User: How can a small protein cover a mostly helical surface where leucines, valines and aromatic rings lie among charged side chains? It has to shield the greasy groups without stranding the charges away from water. The target is the HTH-type transcriptional regulator IscR, and the binder is a 78-residue minibinder.

Target sequence: MQLTTKGRYAVTAMLDLASNDTGKPITLDIISQRQNISLSYLEQLFAKLRRADLVKSVRGPGGGYLLDAQAKDISLSQIIEAVDENIDLRRCKGMGSGCNNGRQCISHQLWCDVSEQIRDFLSGRTLQMVIDNHETKGQK

Starting binder: DHHDDDDDLFFLDFIAELFDALWDEDFDAAFDVMEKYFPGDEYFEAFYRMIDDDDLDEEEIFRAFLRFFIYVLKKRSQ

Predicted starting complex, target first:
Amino acid sequence: MQLTTKGRYAVTAMLDLASNDTGKPITLDIISQRQNISLSYLEQLFAKLRRADLVKSVRGPGGGYLLDAQAKDISLSQIIEAVDENIDLRRCKGMGSGCNNGRQCISHQLWCDVSEQIRDFLSGRTLQMVIDNHETKGQK
Amino acid sequence: DHHDDDDDLFFLDFIAELFDALWDEDFDAAFDVMEKYFPGDEYFEAFYRMIDDDDLDEEEIFRAFLRFFIYVLKKRSQ
């Protein structure tokens, strides 16, 4: 299942970008070193994040990436969906409409309910909320 | 690092592993994931005993997992 690998790395990279935002662009090479994510993988993720208008690139010397929205306005679900992660966990999703002849099996409805709850949870979590919790939890 | 990380990233890892196990309908693996991320949690232990004590078929076990997971999500969102 690819749902969490891309989504997790995308969230981690976006958190790094937001937490270190001084108004100056941040290179993917720096994020790669800090988060131990390969540079080529970050390039793939940021192409998708840029296409979704969550980050913007700055050209030239001293270039890199910046957030293209405020951290308080970026939900975790937006990040995960931007990198082509499917929050829909339905098993019968396939060619066409999923379940045979449009009829739902009992497992289908349960998966729809779970997918909705996960989406609602992640839509309620913003990048700023994650940053704030991380900074205020100094005791581990 | 995962044992020292922020609750939100820890929870994302938990979700990923749990639903990977449930996607394969591997309920033993699902319980292992719950114990890995929340060892000794009284609610998870009670849930495990409920499933173990009842004569549930696989569909009933699957529903119980999903209902319990929805409960956990609602509790954590507060």

Expert: The starting binder has no reliably predicted position on IscR. Each mutant is compared with the parent, meaning the best design so far. All structures and binding effects here are computed rather than measured.

User: Binder Trp23, in helix 2, has no assignable partner yet. Would p.Trp23Arg be predicted to bind less well than the parent?

Expert: No, comparable binding is anticipated. Arg23 lies against target Trp111, but that contact brings no evident advantage, so tryptophan stays.

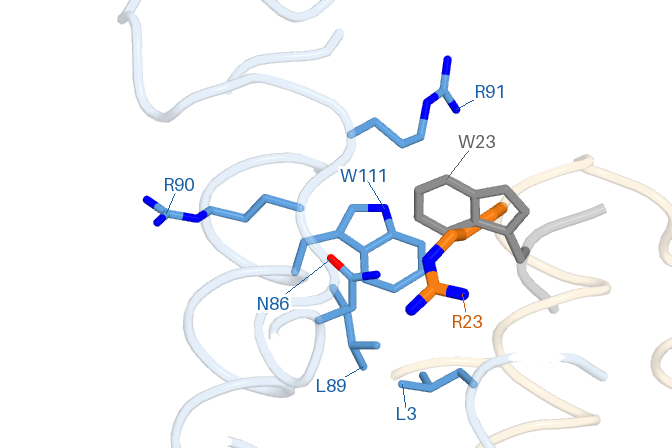
The p.Trp23Arg site, with the old side chain gray, the new one orange and target residues, including Leu89, Arg91 and Trp111, blue. Each close-up shows one of several predicted models, with close polar atoms joined by dashes; only those that persist from model to model count as bonds in the text.

User: Can p.Asp6Gly, replacing a helix 1 aspartate with no defined contacts, be expected to out-bind the parent?

Expert: No, it ties in the prediction. Gly6 makes no lasting contact with IscR and is not kept.

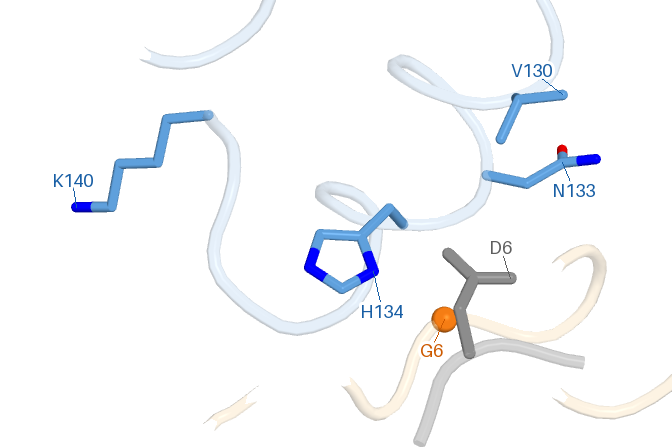
Replacement p.Asp6Gly with target Val130, Asn133 and His134.

User: Would p.Glu25Trp, at a binder loop position also without known partners, disrupt modelled binding?

Expert: No, predicted binding looks unchanged. Even with the large ring, the binder's placement remains uncertain, and the parent stands.

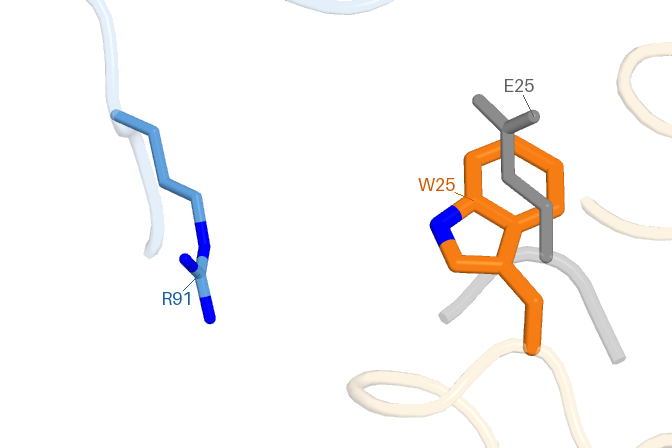
Replacement p.Glu25Trp with target Arg91.

User: Is weaker binding predicted for p.Asp13Gln, which neutralizes an as yet unplaced acid in helix 2?

Expert: No, similar binding is expected. There is still no dependable arrangement to interpret, and binder Asp13 stays.

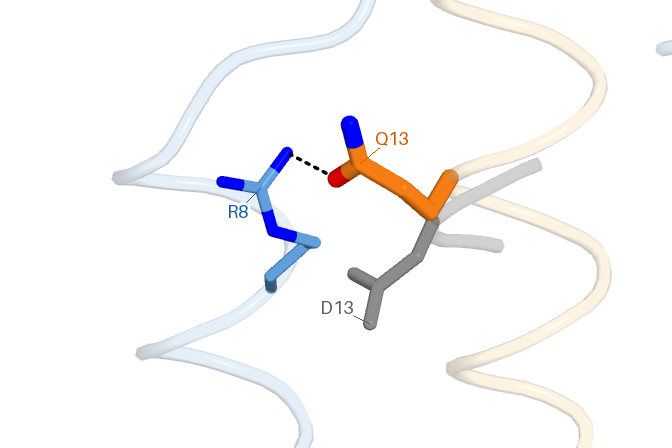
Replacement p.Asp13Gln with target Arg8.

User: Binder Arg63, in helix 5, likewise has no defined partner. Can p.Arg63Ile beat the parent?

Expert: No, the two are predicted to tie. Trading charge for a branched hydrocarbon leaves the docking unresolved, so arginine remains.

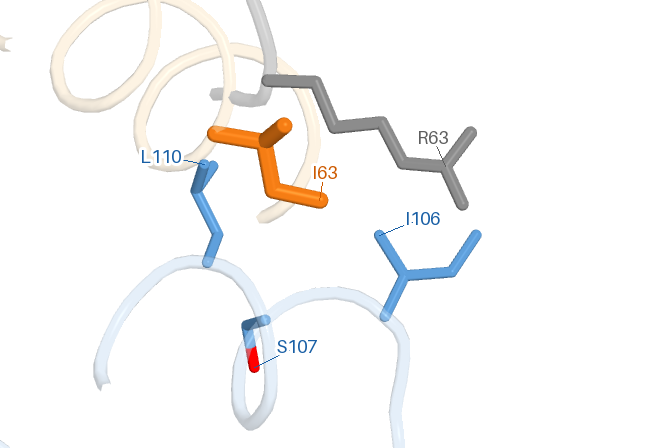
Replacement p.Arg63Ile with target Ile106, Ser107 and Leu110.

User: Would p.Ala16Ile, enlarging a helix 2 residue whose contacts are undefined, disrupt computed binding?

Expert: No, it enhances predicted binding. Ile16 nestles against target Leu3 and Arg8. Its larger nonpolar surface probably reaches the leucine and the arginine's hydrocarbon stem, giving the helix a foothold. This mutant becomes the parent.

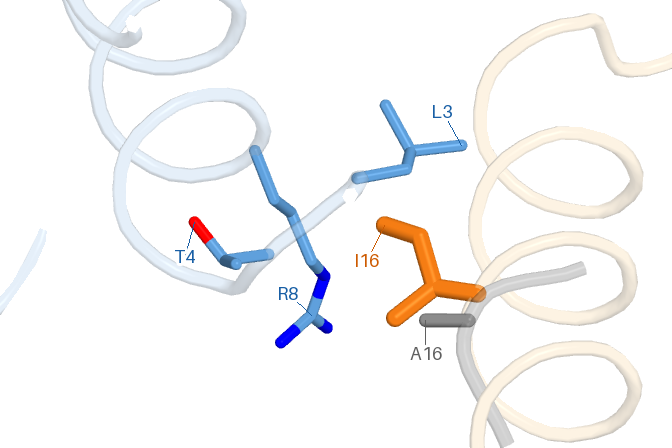
Replacement p.Ala16Ile with target Leu3, Thr4 and Arg8.

User: Binder Glu59, in helix 5, only grazes target Ile106. Would p.Glu59Asp be expected to bind less well?

Expert: No, far better binding is predicted. Asp59 itself holds no steady contact in this mutant. Elsewhere, the backbone of binder Asp8 gains a hydrogen bond to target Asn133, binder Trp23 meets target Trp111, and binder Arg76 comes near the similarly charged target Arg125. The shorter acid may let the whole binder settle differently, though its own contacts do not explain so large a gain. It is carried forward.

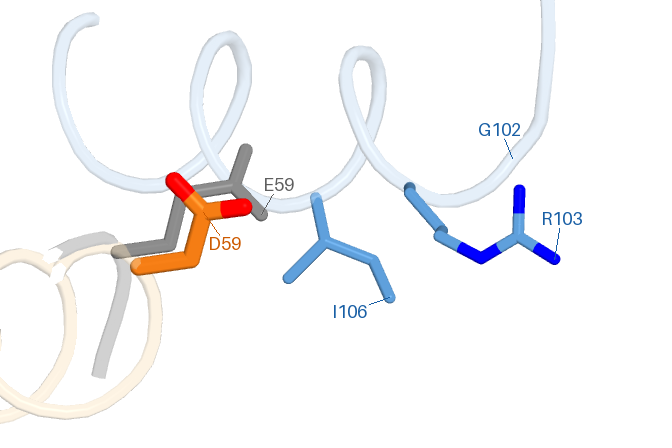
Replacement p.Glu59Asp with target Gly102, Arg103 and Ile106.

User: Binder Phe19, in helix 2, rests on target Leu89 and Trp111. Can p.Phe19Thr out-bind the parent in the prediction?

Expert: Yes, it is predicted to. Thr19 keeps the contact with target Leu89 and gives up Trp111, while binder Trp23 gains target Leu89 and leaves Arg90. A smaller side chain plausibly makes room for that tryptophan, one helical turn away. Thr19 joins Ile16 and Asp59 in the parent.

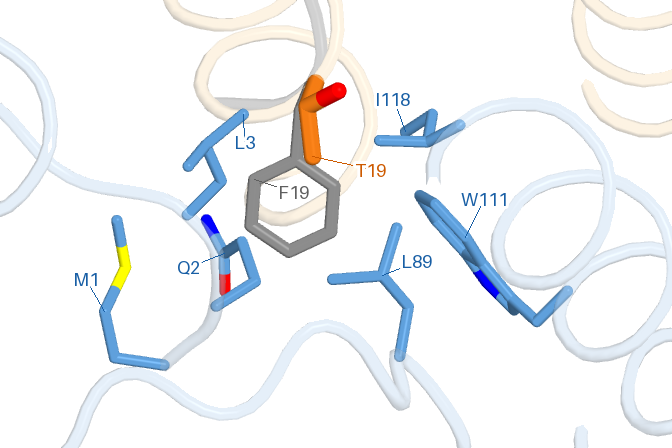
Replacement p.Phe19Thr with target residues including Leu3, Leu89 and Trp111.

User: Binder Phe11, also in helix 2, lies against target Phe121. Would p.Phe11Gln disrupt predicted binding?

Expert: Yes, modelled binding weakens. Gln11 still touches target Phe121, but binder Leu9, Leu73 and Arg76 lose their packing against target Arg8, Ile118 and Phe121, respectively. A polar amide seems a poor substitute for a ring that may brace both binder helices against the target. Phenylalanine stays.

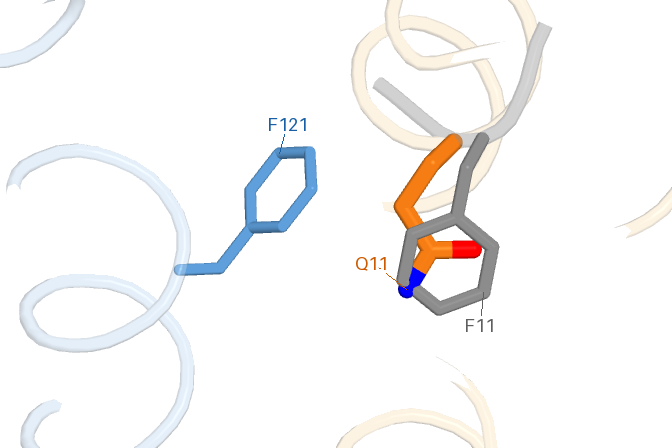
Replacement p.Phe11Gln with target Phe121.

User: Its neighbor, binder Phe10, has no persistent target contact. Is p.Phe10Tyr predicted to bind less well?

Expert: No, comparable binding is expected. Tyr10 also stays clear of IscR, so the added hydroxyl presumably has nothing there to engage. The parent is unchanged.

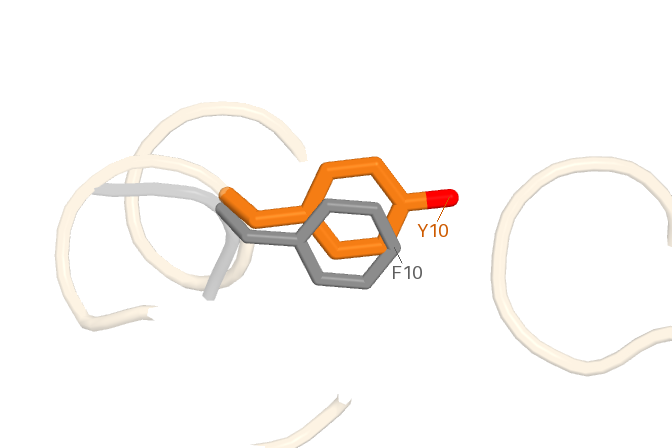
Replacement p.Phe10Tyr, with no target residue near enough to draw.

User: Binder Phe62, in helix 5, leans on target Trp111. Can p.Phe62Glu outdo the parent?

Expert: No, it draws level in the prediction. Glu62 hydrogen-bonds to target Ser107, and binder Trp23 regains target Arg90. These contacts may offset the lost aromatic packing, but the replacement is not adopted.

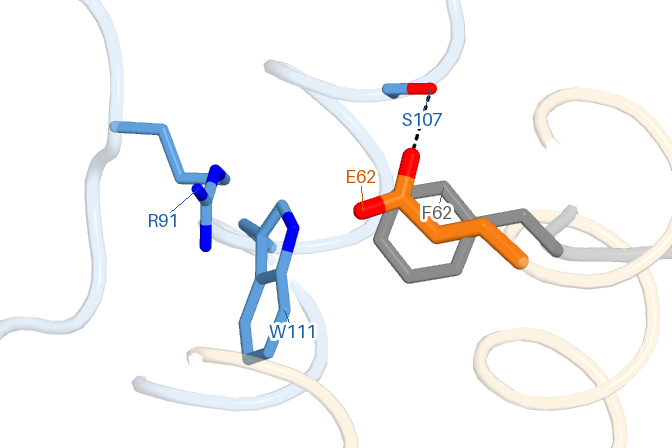
Replacement p.Phe62Glu with target Arg91, Ser107 and Trp111.

User: Binder Asp7, in a loop, brushes target Asn133, His134 and Lys137. Would p.Asp7Asn be expected to disrupt binding?

Expert: No, computed binding looks undisturbed. Asn7 still skims target Asn133 and His134, though no longer Lys137, suggesting that the glancing approach of acid to lysine matters little. Aspartate stays.

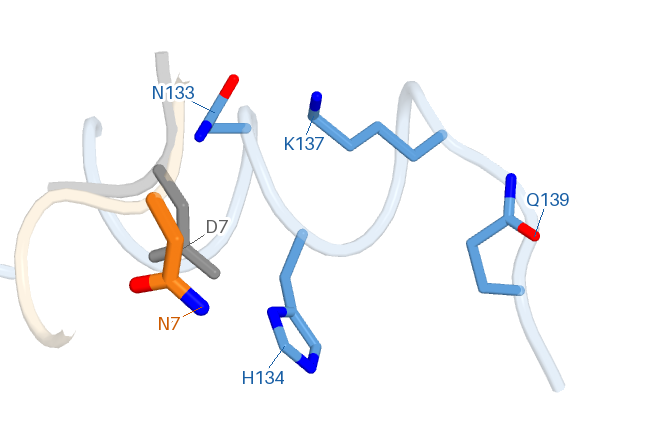
Replacement p.Asp7Asn with target Asn133, His134 and Lys137.

User: Binder Arg76, in helix 5, packs against target Phe121 and sits near the positive charge of target Arg125. Would p.Arg76Leu be expected to bind less well?

Expert: Yes, weaker binding is predicted. Leu76 still meets Phe121 and removes the pairing of like charges, so the contacts do not explain the loss. Perhaps arginine's reach and water-friendly tip suit this position better. It is retained.

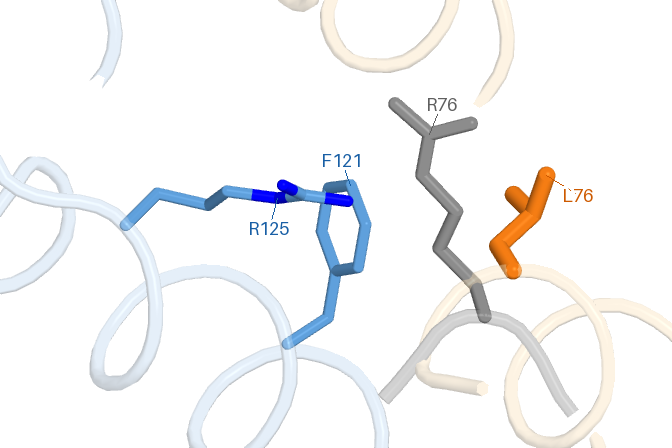
Replacement p.Arg76Leu with target Phe121 and Arg125.

User: Next along that helix, binder Ser77 just reaches target Gln117 and Phe121. Can p.Ser77Gln be expected to out-bind the parent?

Expert: No, a tie is predicted. Gln77 hydrogen-bonds to both the backbone and side chain of target Gln117 and lies against target Asp120. Those bonds may only repay the cost of displacing water and immobilizing a flexible side chain. Serine stays.

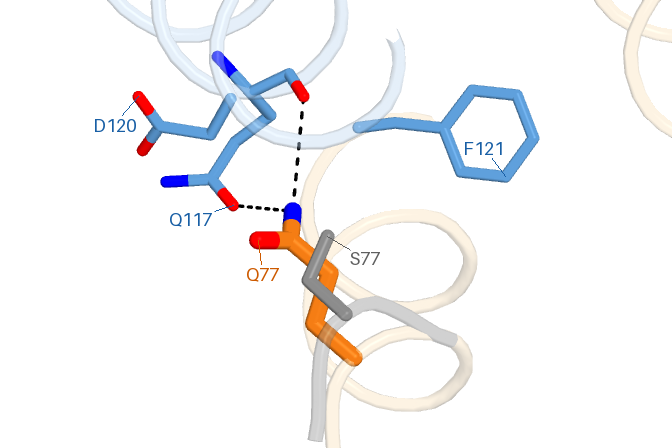
Replacement p.Ser77Gln with target Gln117, Asp120 and Phe121.

User: Binder Asp24, in helix 2, has no stable partner on IscR. Would p.Asp24Asn disrupt modelled binding?

Expert: No, predicted binding is about the same. Asn24 finds no partner either, so the charge here appears unimportant. The parent stands.

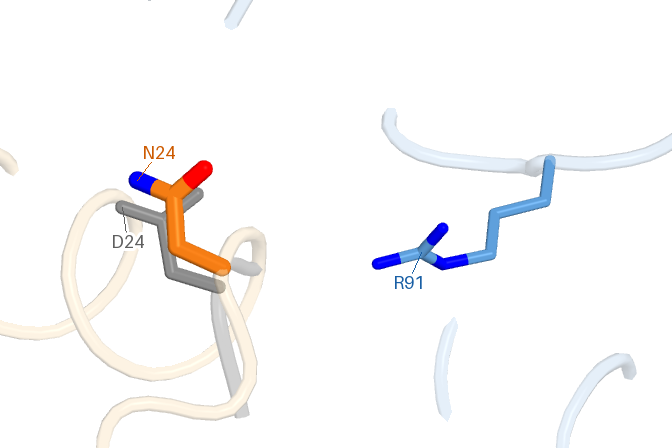
Replacement p.Asp24Asn with target Arg91.

User: Returning to binder Phe62 and its contact with target Trp111, is p.Phe62Leu predicted to bind less well?

Expert: No, comparable binding is anticipated, although Leu62 makes only slight contact with target Ser107 and Trp111. Since glutamate also ties, the simpler inference is that this ring contributes little. Phe62 nevertheless remains in the parent.

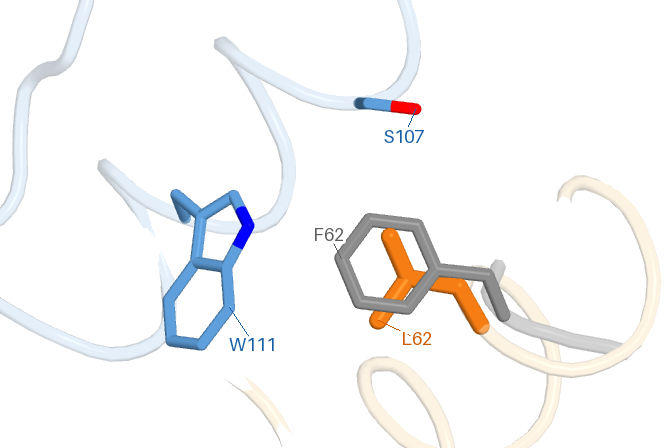
Replacement p.Phe62Leu with target Ser107 and Trp111.

User: In the current parent, binder Asp59 lies against target Arg103 and forms a salt bridge with it. Can p.Asp59Tyr be expected to bind better?

Expert: No, it ties in the computed comparison. Tyr59 packs against target Arg103 and hydrogen-bonds to its backbone and to target Ser107, which may compensate for the missing salt bridge. Aspartate is kept.

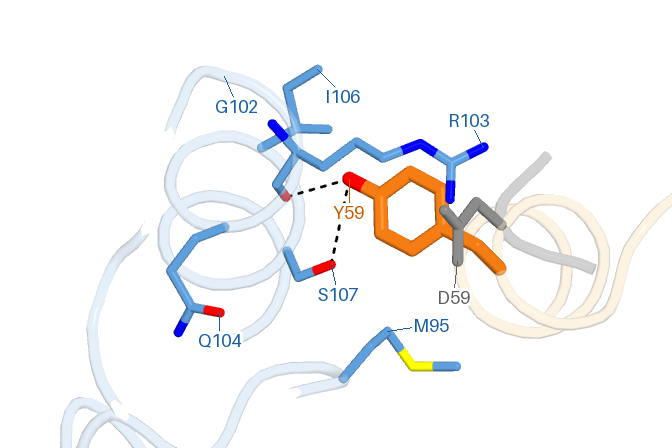
Replacement p.Asp59Tyr with target residues including Arg103, Ile106 and Ser107.

User: Which design comes out best overall?

Expert: It is p.Ala16Ile/p.Phe19Thr/p.Glu59Asp, which has a confidently modelled interface and is predicted to bind far better than the starting binder.

Its sequence: DHHDDDDDLFFLDFIIELTDALWDEDFDAAFDVMEKYFPGDEYFEAFYRMIDDDDLDEDEIFRAFLRFFIYVLKKRSQ

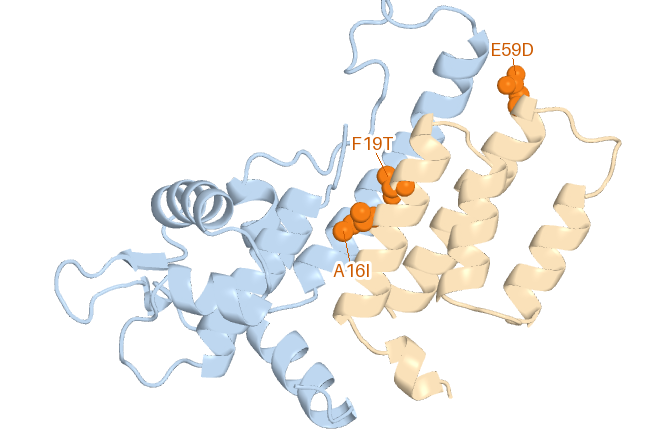
The whole complex, with IscR pale blue, the binder pale orange and the side chains of p.Ala16Ile/p.Phe19Thr/p.Glu59Asp as orange spheres.

User: What does this target want from a binder?

Expert: The predictions favor two helices presenting a largely nonpolar face. On binder helix 2, that means an aromatic ring at position 11 against target Phe121, a branched hydrophobic residue at 16 against target Leu3 and Arg8, and a compact one such as threonine at 19 beside target Leu89. Binder Leu9, Leu12, Ile15, Leu22 and Trp23 extend this face. On helix 5, binder Leu66, Phe69, Ile70 and Leu73 cover the target helix from Leu110 to Ile118.

Binder Asp8, Asp13 and Asp59 add salt bridges to target Arg125, Arg8 and Arg103, respectively. At position 59, aspartate is strongly favored over glutamate, yet tyrosine does about as well, so the charge seems optional. Many of the other roles rest on modelled contacts alone, and the ties at binder positions 13, 23 and 63 precede a settled interface, so they do not show that those residues are dispensable.

The predictions offer little reward for the replacements tried at binder positions 7, 10, 24, 62 and 77, even those that add hydrogen bonds. They argue against alanine at 16, bulky phenylalanine at 19, glutamine in place of the ring at 11, and swapping Arg76 for leucine merely because it sits near another positive charge.